Designing a minibinder for a HigA family antidote protein

The target is the addiction module antidote protein, HigA family, from Bacteroidota.

Target sequence: MGKARRSQTDIALHPGEIIMDELEARAIMKSAFAEQLGMKPGHFSELLHCKRNVSAATAIKLEDLLGIKAEYWLRVQVYYDLFMERNKKMSLA

Starting binder sequence: MTVREARKILRSALLPIAHYKPNGKGNEPAFKGMTDEERLAYFDKFMPEMYAELLRAAEEEAKAAQ

All structures and outcomes here are computed rather than measured, with each effect judged by comparing predicted interfaces.

Mutant 1. Q: What does E61K, in the binder's second helix, do to the starting design? A: Predicted binding is greatly reduced. E61 lies against target R6 and forms a salt bridge with it, while the mutant cannot be placed reliably on the target. Lysine probably turns that attraction into repulsion between positive charges.

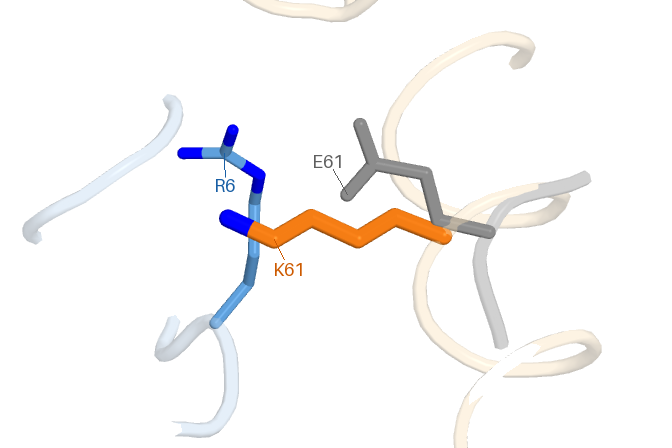
E61K laid onto the earlier design's pose near target R6, with the old side chain gray, the new one orange and the target blue. The close-ups each come from a single predicted structure, whose polar contacts are dashed; some don't hold up in repeat predictions, and the text doesn't count them.

Mutant 2. Q: How does the binder fare with V3I/L40K/F43Q? A: It comes out far behind the start in the prediction. V3 originally touches target R6 and I11, and both L40 and F43 rest on target Y72 and R75. No dependable binding arrangement emerges afterward. Polar replacements may spoil this packing, though no single substitution can be blamed.

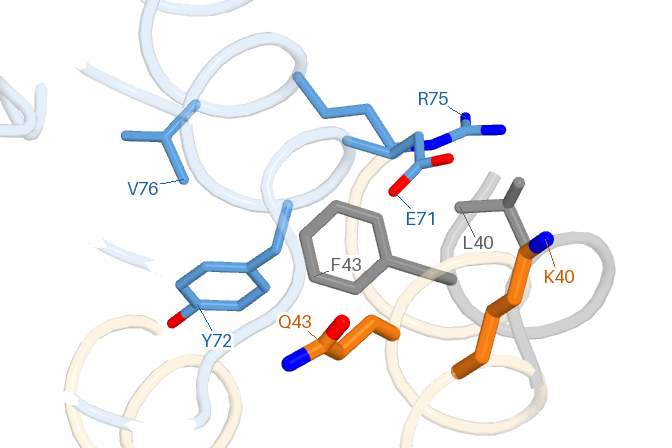
L40K and F43Q with target E71, Y72, R75 and V76.

Mutant 3. Q: What about Y20H/K21Y/F43D, in the binder's loop and second helix? A: This set is predicted to be very harmful. Beforehand, Y20 hydrogen-bonds to target R26 and K21 has no lasting partner; afterward, the binder's position is uncertain. Aspartate cannot offer the broad face that F43 presents to target Y72 and R75, but the loop substitutions may matter too.

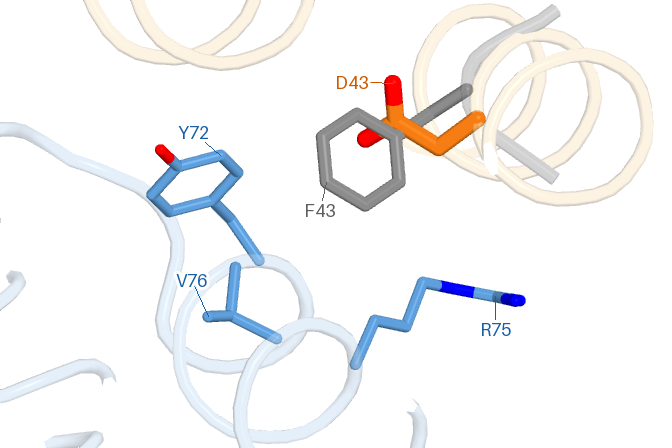
F43D with target Y72, R75 and V76.

Mutant 4. Q: Where does R7M/P22Y/Y51L leave the binder? A: It underperforms the start in silico. R7 hydrogen-bonds to the backbone of target I11 and A12 and pairs with target E17, whereas M7 only leans on target I11 and L13. L51 keeps contact with target Y79 and F83 but lacks tyrosine's hydrogen bond to the target L13 backbone. Y22 reaches target R26, and the binder shifts. The new packing seems not to repay the lost polar bonds.

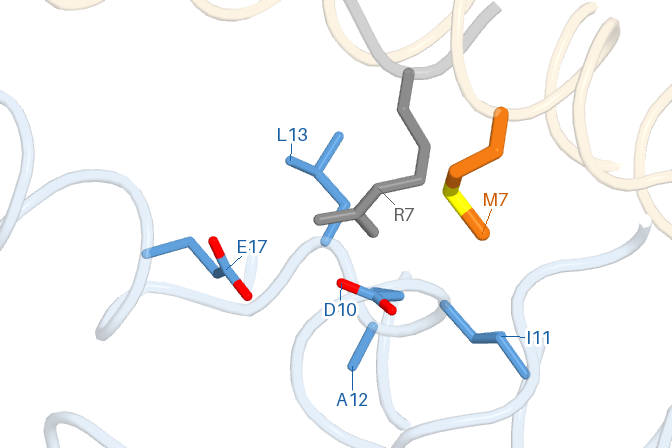
R7M with target D10, I11, A12, L13 and E17.

Mutant 5. Q: What follows from L40M alone in the binder? A: Predicted binding is essentially unchanged, and the start remains the current lead. Methionine keeps the contact with target R75 while trading target Y72 for E71. A flexible nonpolar side chain of similar size appears to be an adequate stand-in.

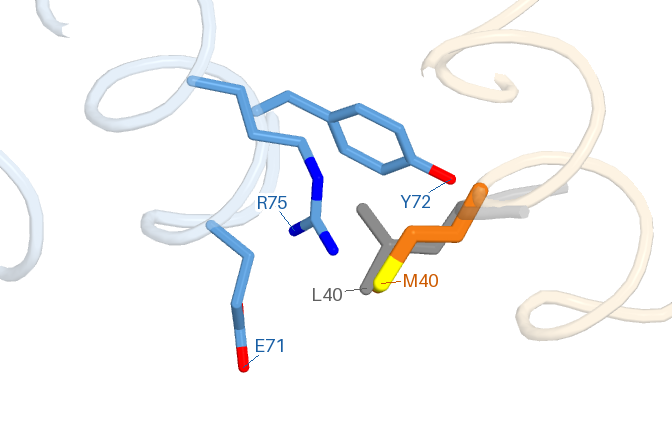
L40M with target E71, Y72 and R75.

Mutant 6. Q: How does the binder respond to Y51G? A: It becomes a far poorer predicted binder. Y51 nestles among target A12, Y79 and F83 and hydrogen-bonds to the target L13 backbone. With glycine, no convincing complex is found, perhaps because it both removes these contacts and loosens the second helix.

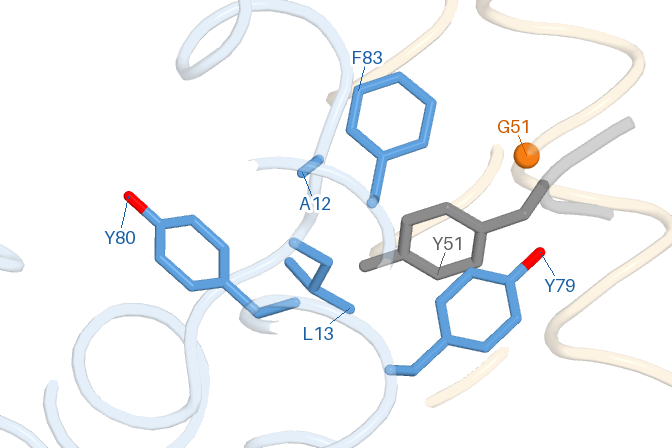
Y51G with target A12, L13, Y79, Y80 and F83.

Mutant 7. Q: And Y51L at the same binder position? A: This mutant comes out behind the start in the prediction. Leucine still meets target Y79 and F83, but gives up target A12 and the bond to the target L13 backbone. Binder L14 also parts from target I18. Set beside glycine, this suggests that nonpolar bulk does part of the job, with tyrosine's ring and hydroxyl supplying the rest.

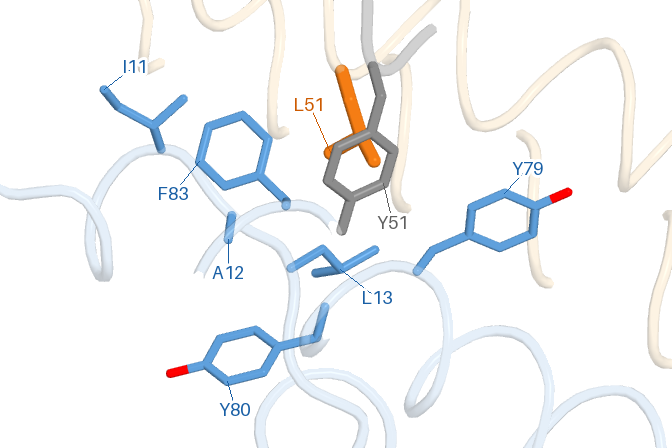
Y51L with target I11, A12, L13, Y79, Y80 and F83.

Mutant 8. Q: What does L10M/S12D/A18L do in the binder's first helix? A: Predicted binding is greatly improved, making this mutant the current lead. A18 reaches only target Y72, while L18 spans target I18, I68 and Y72. M10 gives up leucine's contact with target L13, and binder position 12 has no regular partner either way. Elsewhere, binder R7 gains a hydrogen bond to the target D10 backbone, and binder D44 to target Y79. Better filling of a hydrophobic patch by L18 is a plausible cause, although it is not tested alone.

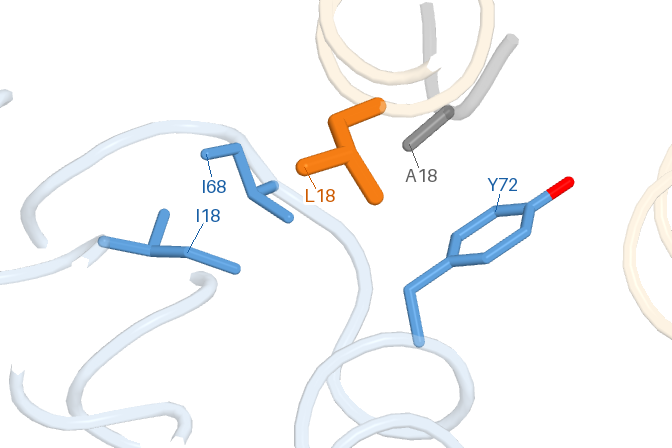
A18L with target I18, I68 and Y72.

Mutant 9. Q: What happens when the current lead takes on H19R? A: The mutant outperforms it in silico, and R19 is carried forward. H19 hydrogen-bonds to target E22 and touches target I68. Arginine instead makes a salt bridge with that glutamate, and binder L15 settles against target D21. A long, positive side chain likely suits this acidic stretch of target helix.

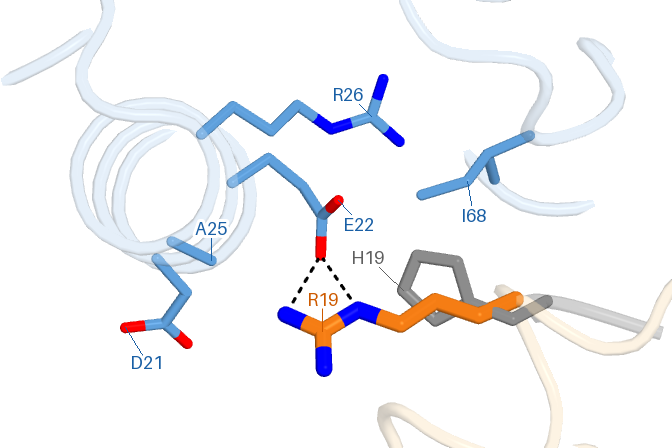
H19R with target D21, E22, A25, R26 and I68.

Mutant 10. Q: How does N27G, in the binder's loop, compare with the current lead? A: It comes out far behind in the prediction. Neither residue keeps steady contact with the target, though binder R39 loses its hydrogen bond to target Y72. Glycine might make the loop too flexible, but the contacts do not explain so large an effect.

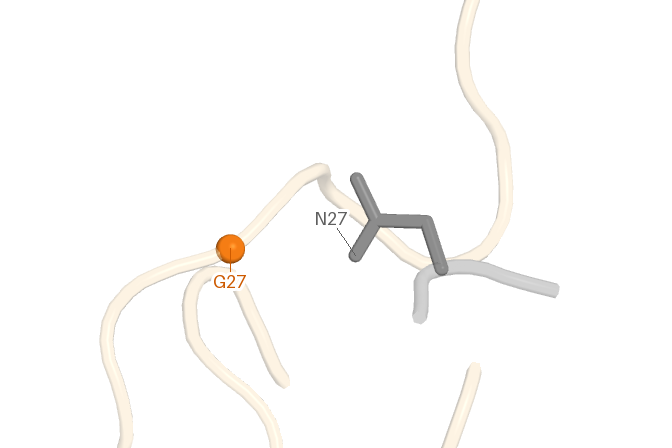
N27G with the old binder laid onto the new pose and no target residue close enough to draw.

Mutant 11. Q: What is the effect of D12E/L40M/A62E on the binder? A: The set is predicted to be harmless but offers no gain, so it is not kept. E12, like D12, has no stable target partner, and M40 covers target Y72 and R75 as leucine does. Binder position 62 merely grazes the target, at R5 before and R6 after. The main contacts persist, which fits the outcome.

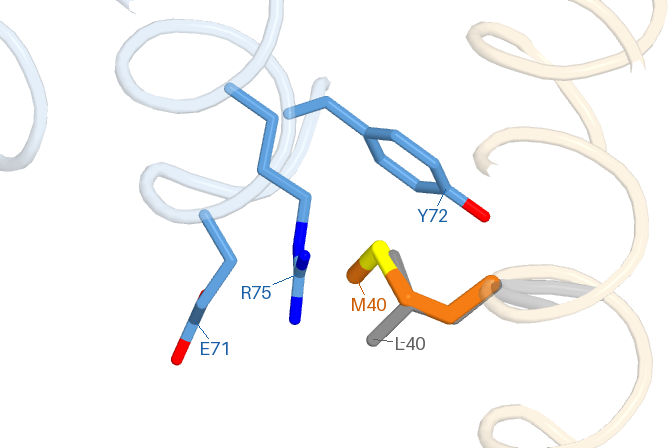
L40M with target E71, Y72 and R75.

Mutant 12. Q: Where does a binder carrying R11A/R19P/D36E stand? A: It underperforms the current lead by a wide margin in silico. A11 loses arginine's salt bridges to target E17 and D21. P19 touches target Y72 instead of pairing with target E22, and E36 only brushes target K69, the salt-bridge partner of D36. Lost charge pairing probably contributes, and proline may also distort the first helix.

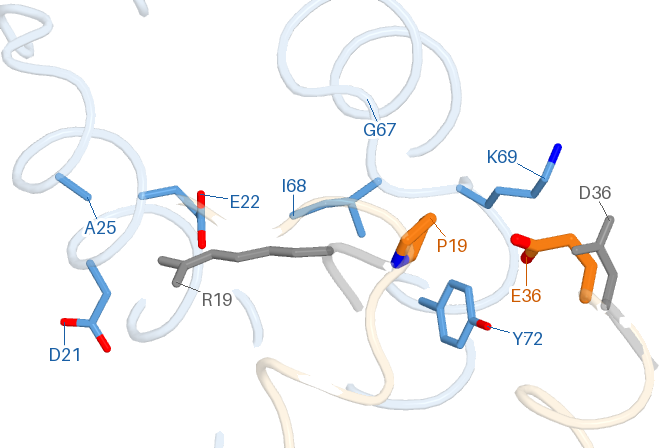
R19P and D36E with target D21, E22, A25, G67, I68, K69 and Y72.

Mutant 13. Q: What does the binder make of L40E? A: Predicted binding is sharply reduced. Glutamate still touches target Y72, but loses leucine's contact with target R75 and sits near the negative target E71. Since methionine is tolerated here, charge repulsion and diminished nonpolar packing are the likely causes.

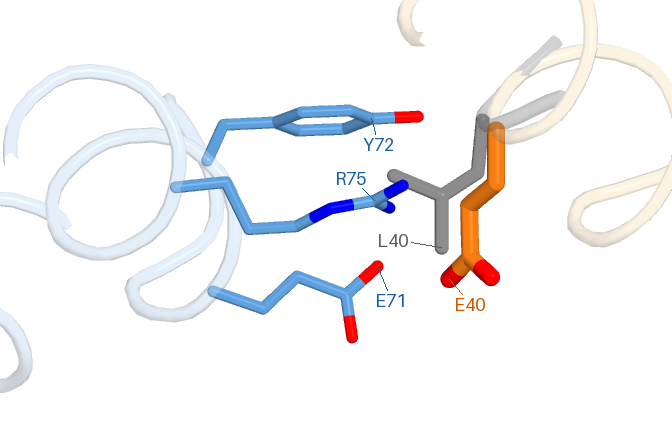
L40E with target E71, Y72 and R75.

Mutant 14. Q: How does R19H/A58E/E61Q affect the binder? A: The result is a much poorer predicted binder than the current lead. H19 returns to a hydrogen bond with target E22 in place of the salt bridge, and Q61 scarcely reaches target R6. E58 touches target I11 as alanine does, but brings a charge to a nonpolar neighbor. Earlier single substitutions hint that the lost salt bridges matter, though their shares here are unknown.

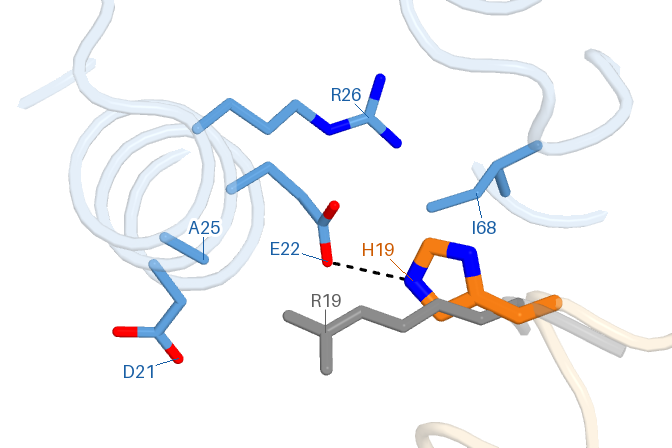
R19H with target D21, E22, A25, R26 and I68.

Mutant 15. Q: What comes of F31L in the binder's loop? A: Predicted binding is about the same, and the current lead stays. Neither side chain engages the target consistently. The hydrogen bond from binder R39 to target Y72 disappears here too, so its loss alone is unlikely to explain the N27G result.

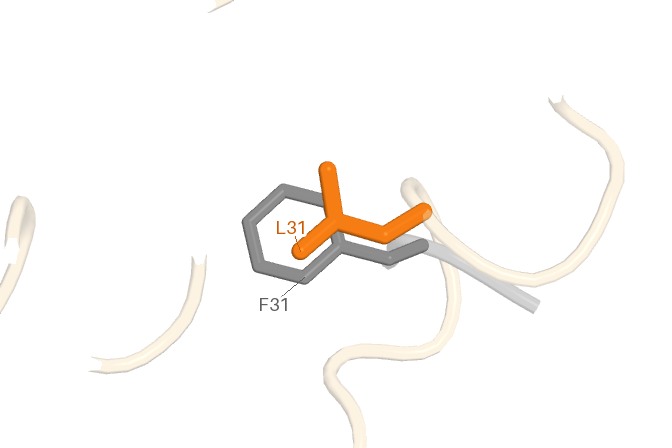
F31L, with no target residue close enough to draw.

Mutant 16. Q: How does V3K/I17Y/L18F play out in the binder's first helix? A: It is predicted to be strongly harmful. K3 trades valine's contact with target R6 for bonds to the target T9 and A12 backbone and a salt bridge with target E17. Y17, like I17, only skims target Y72, and F18 keeps target I68 and Y72 but loses target I18. The binder shifts, and its R7 lets go of the target I11 and A12 backbone. The new contacts may displace more useful ones.

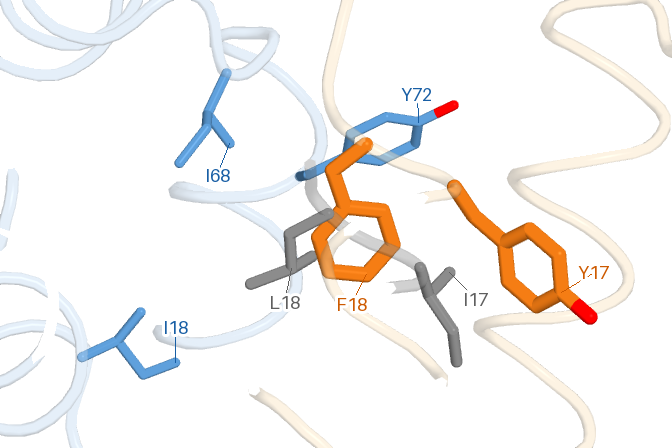
L18F and I17Y with target I18, I68 and Y72.

Mutant 17. Q: What if the binder carries R7M/D36E/L40P? A: It falls far behind the current lead in the prediction. M7 lies on target I11 and L13, without arginine's backbone hydrogen bonds or its salt bridge to target E17. E36 no longer pairs with target K69, and P40 hardly meets target Y72 and R75. Any of these losses could contribute, as could proline's strain on the second helix.

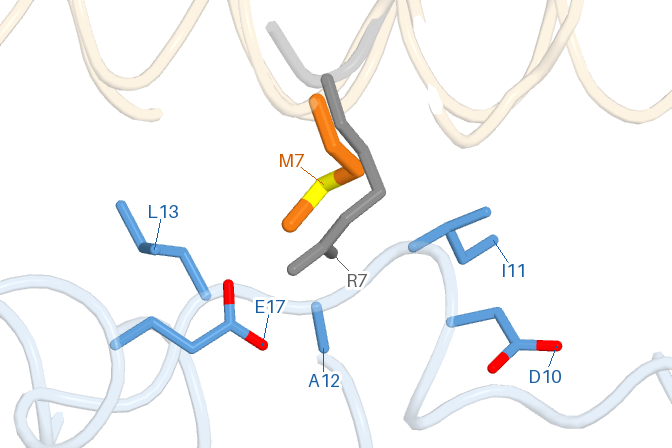
R7M with target D10, I11, A12, L13 and E17.

Mutant 18. Q: What does V3M/L40Y/F43P do to the binder? A: Predicted binding is greatly reduced. In the current lead, V3 touches target R6, L40 meets target Y72 and R75, and F43 lies across target Y72, R75, V76 and Y79. The mutant has no trustworthy placement. Replacing a central aromatic ring with helix-breaking proline is a reasonable suspect, but it is not isolated.

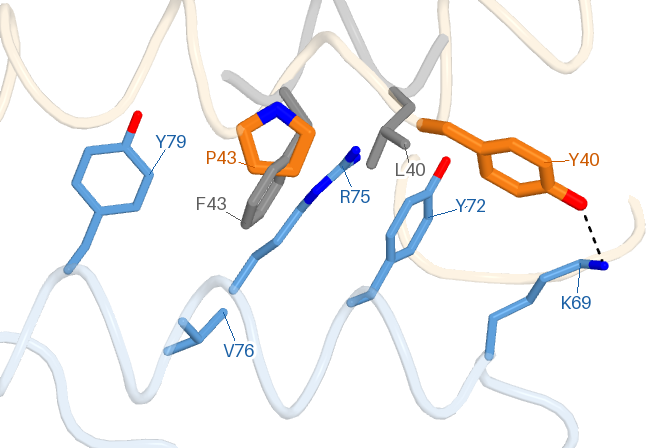
L40Y and F43P with target K69, Y72, R75, V76 and Y79.

The best design overall is mutant 9, which carries L10M/S12D/A18L/H19R. It is a far better predicted binder than the start, and its interface is modelled with confidence.

Final binder sequence: MTVREARKIMRDALLPILRYKPNGKGNEPAFKGMTDEERLAYFDKFMPEMYAELLRAAEEEAKAAQ

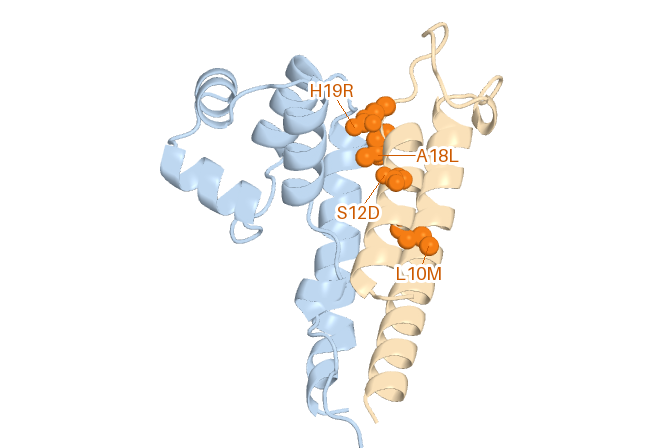
The whole final complex, with the target pale blue, the binder pale orange and the side chains that differ from the start as orange spheres.

Against this target, the predictions favor a first helix with positive side chains facing acidic ones: binder R7, R11 and R19 opposite target E17, D21 and E22, with R7 also bonding to the target backbone. Leucine at binder position 18 appears to suit the patch of target I18, I68 and Y72, though its evidence comes from combined substitutions.

On the second helix, they favor leucine or methionine at binder position 40, tyrosine at 51 for packing and a backbone hydrogen bond, and glutamate at 61 opposite target R6. They also support keeping binder F43 against the target helix bearing Y72 and Y79, although it is never changed alone. Binder D36 and D44 pair with target K69 and R75, but their separate worth is untested.

The predictions disfavor like charges near the target at binder positions 40 and 61, smaller side chains at 51, and glycine at loop position 27. Combinations that remove salt bridges or put proline into the helices are also expected to weaken binding.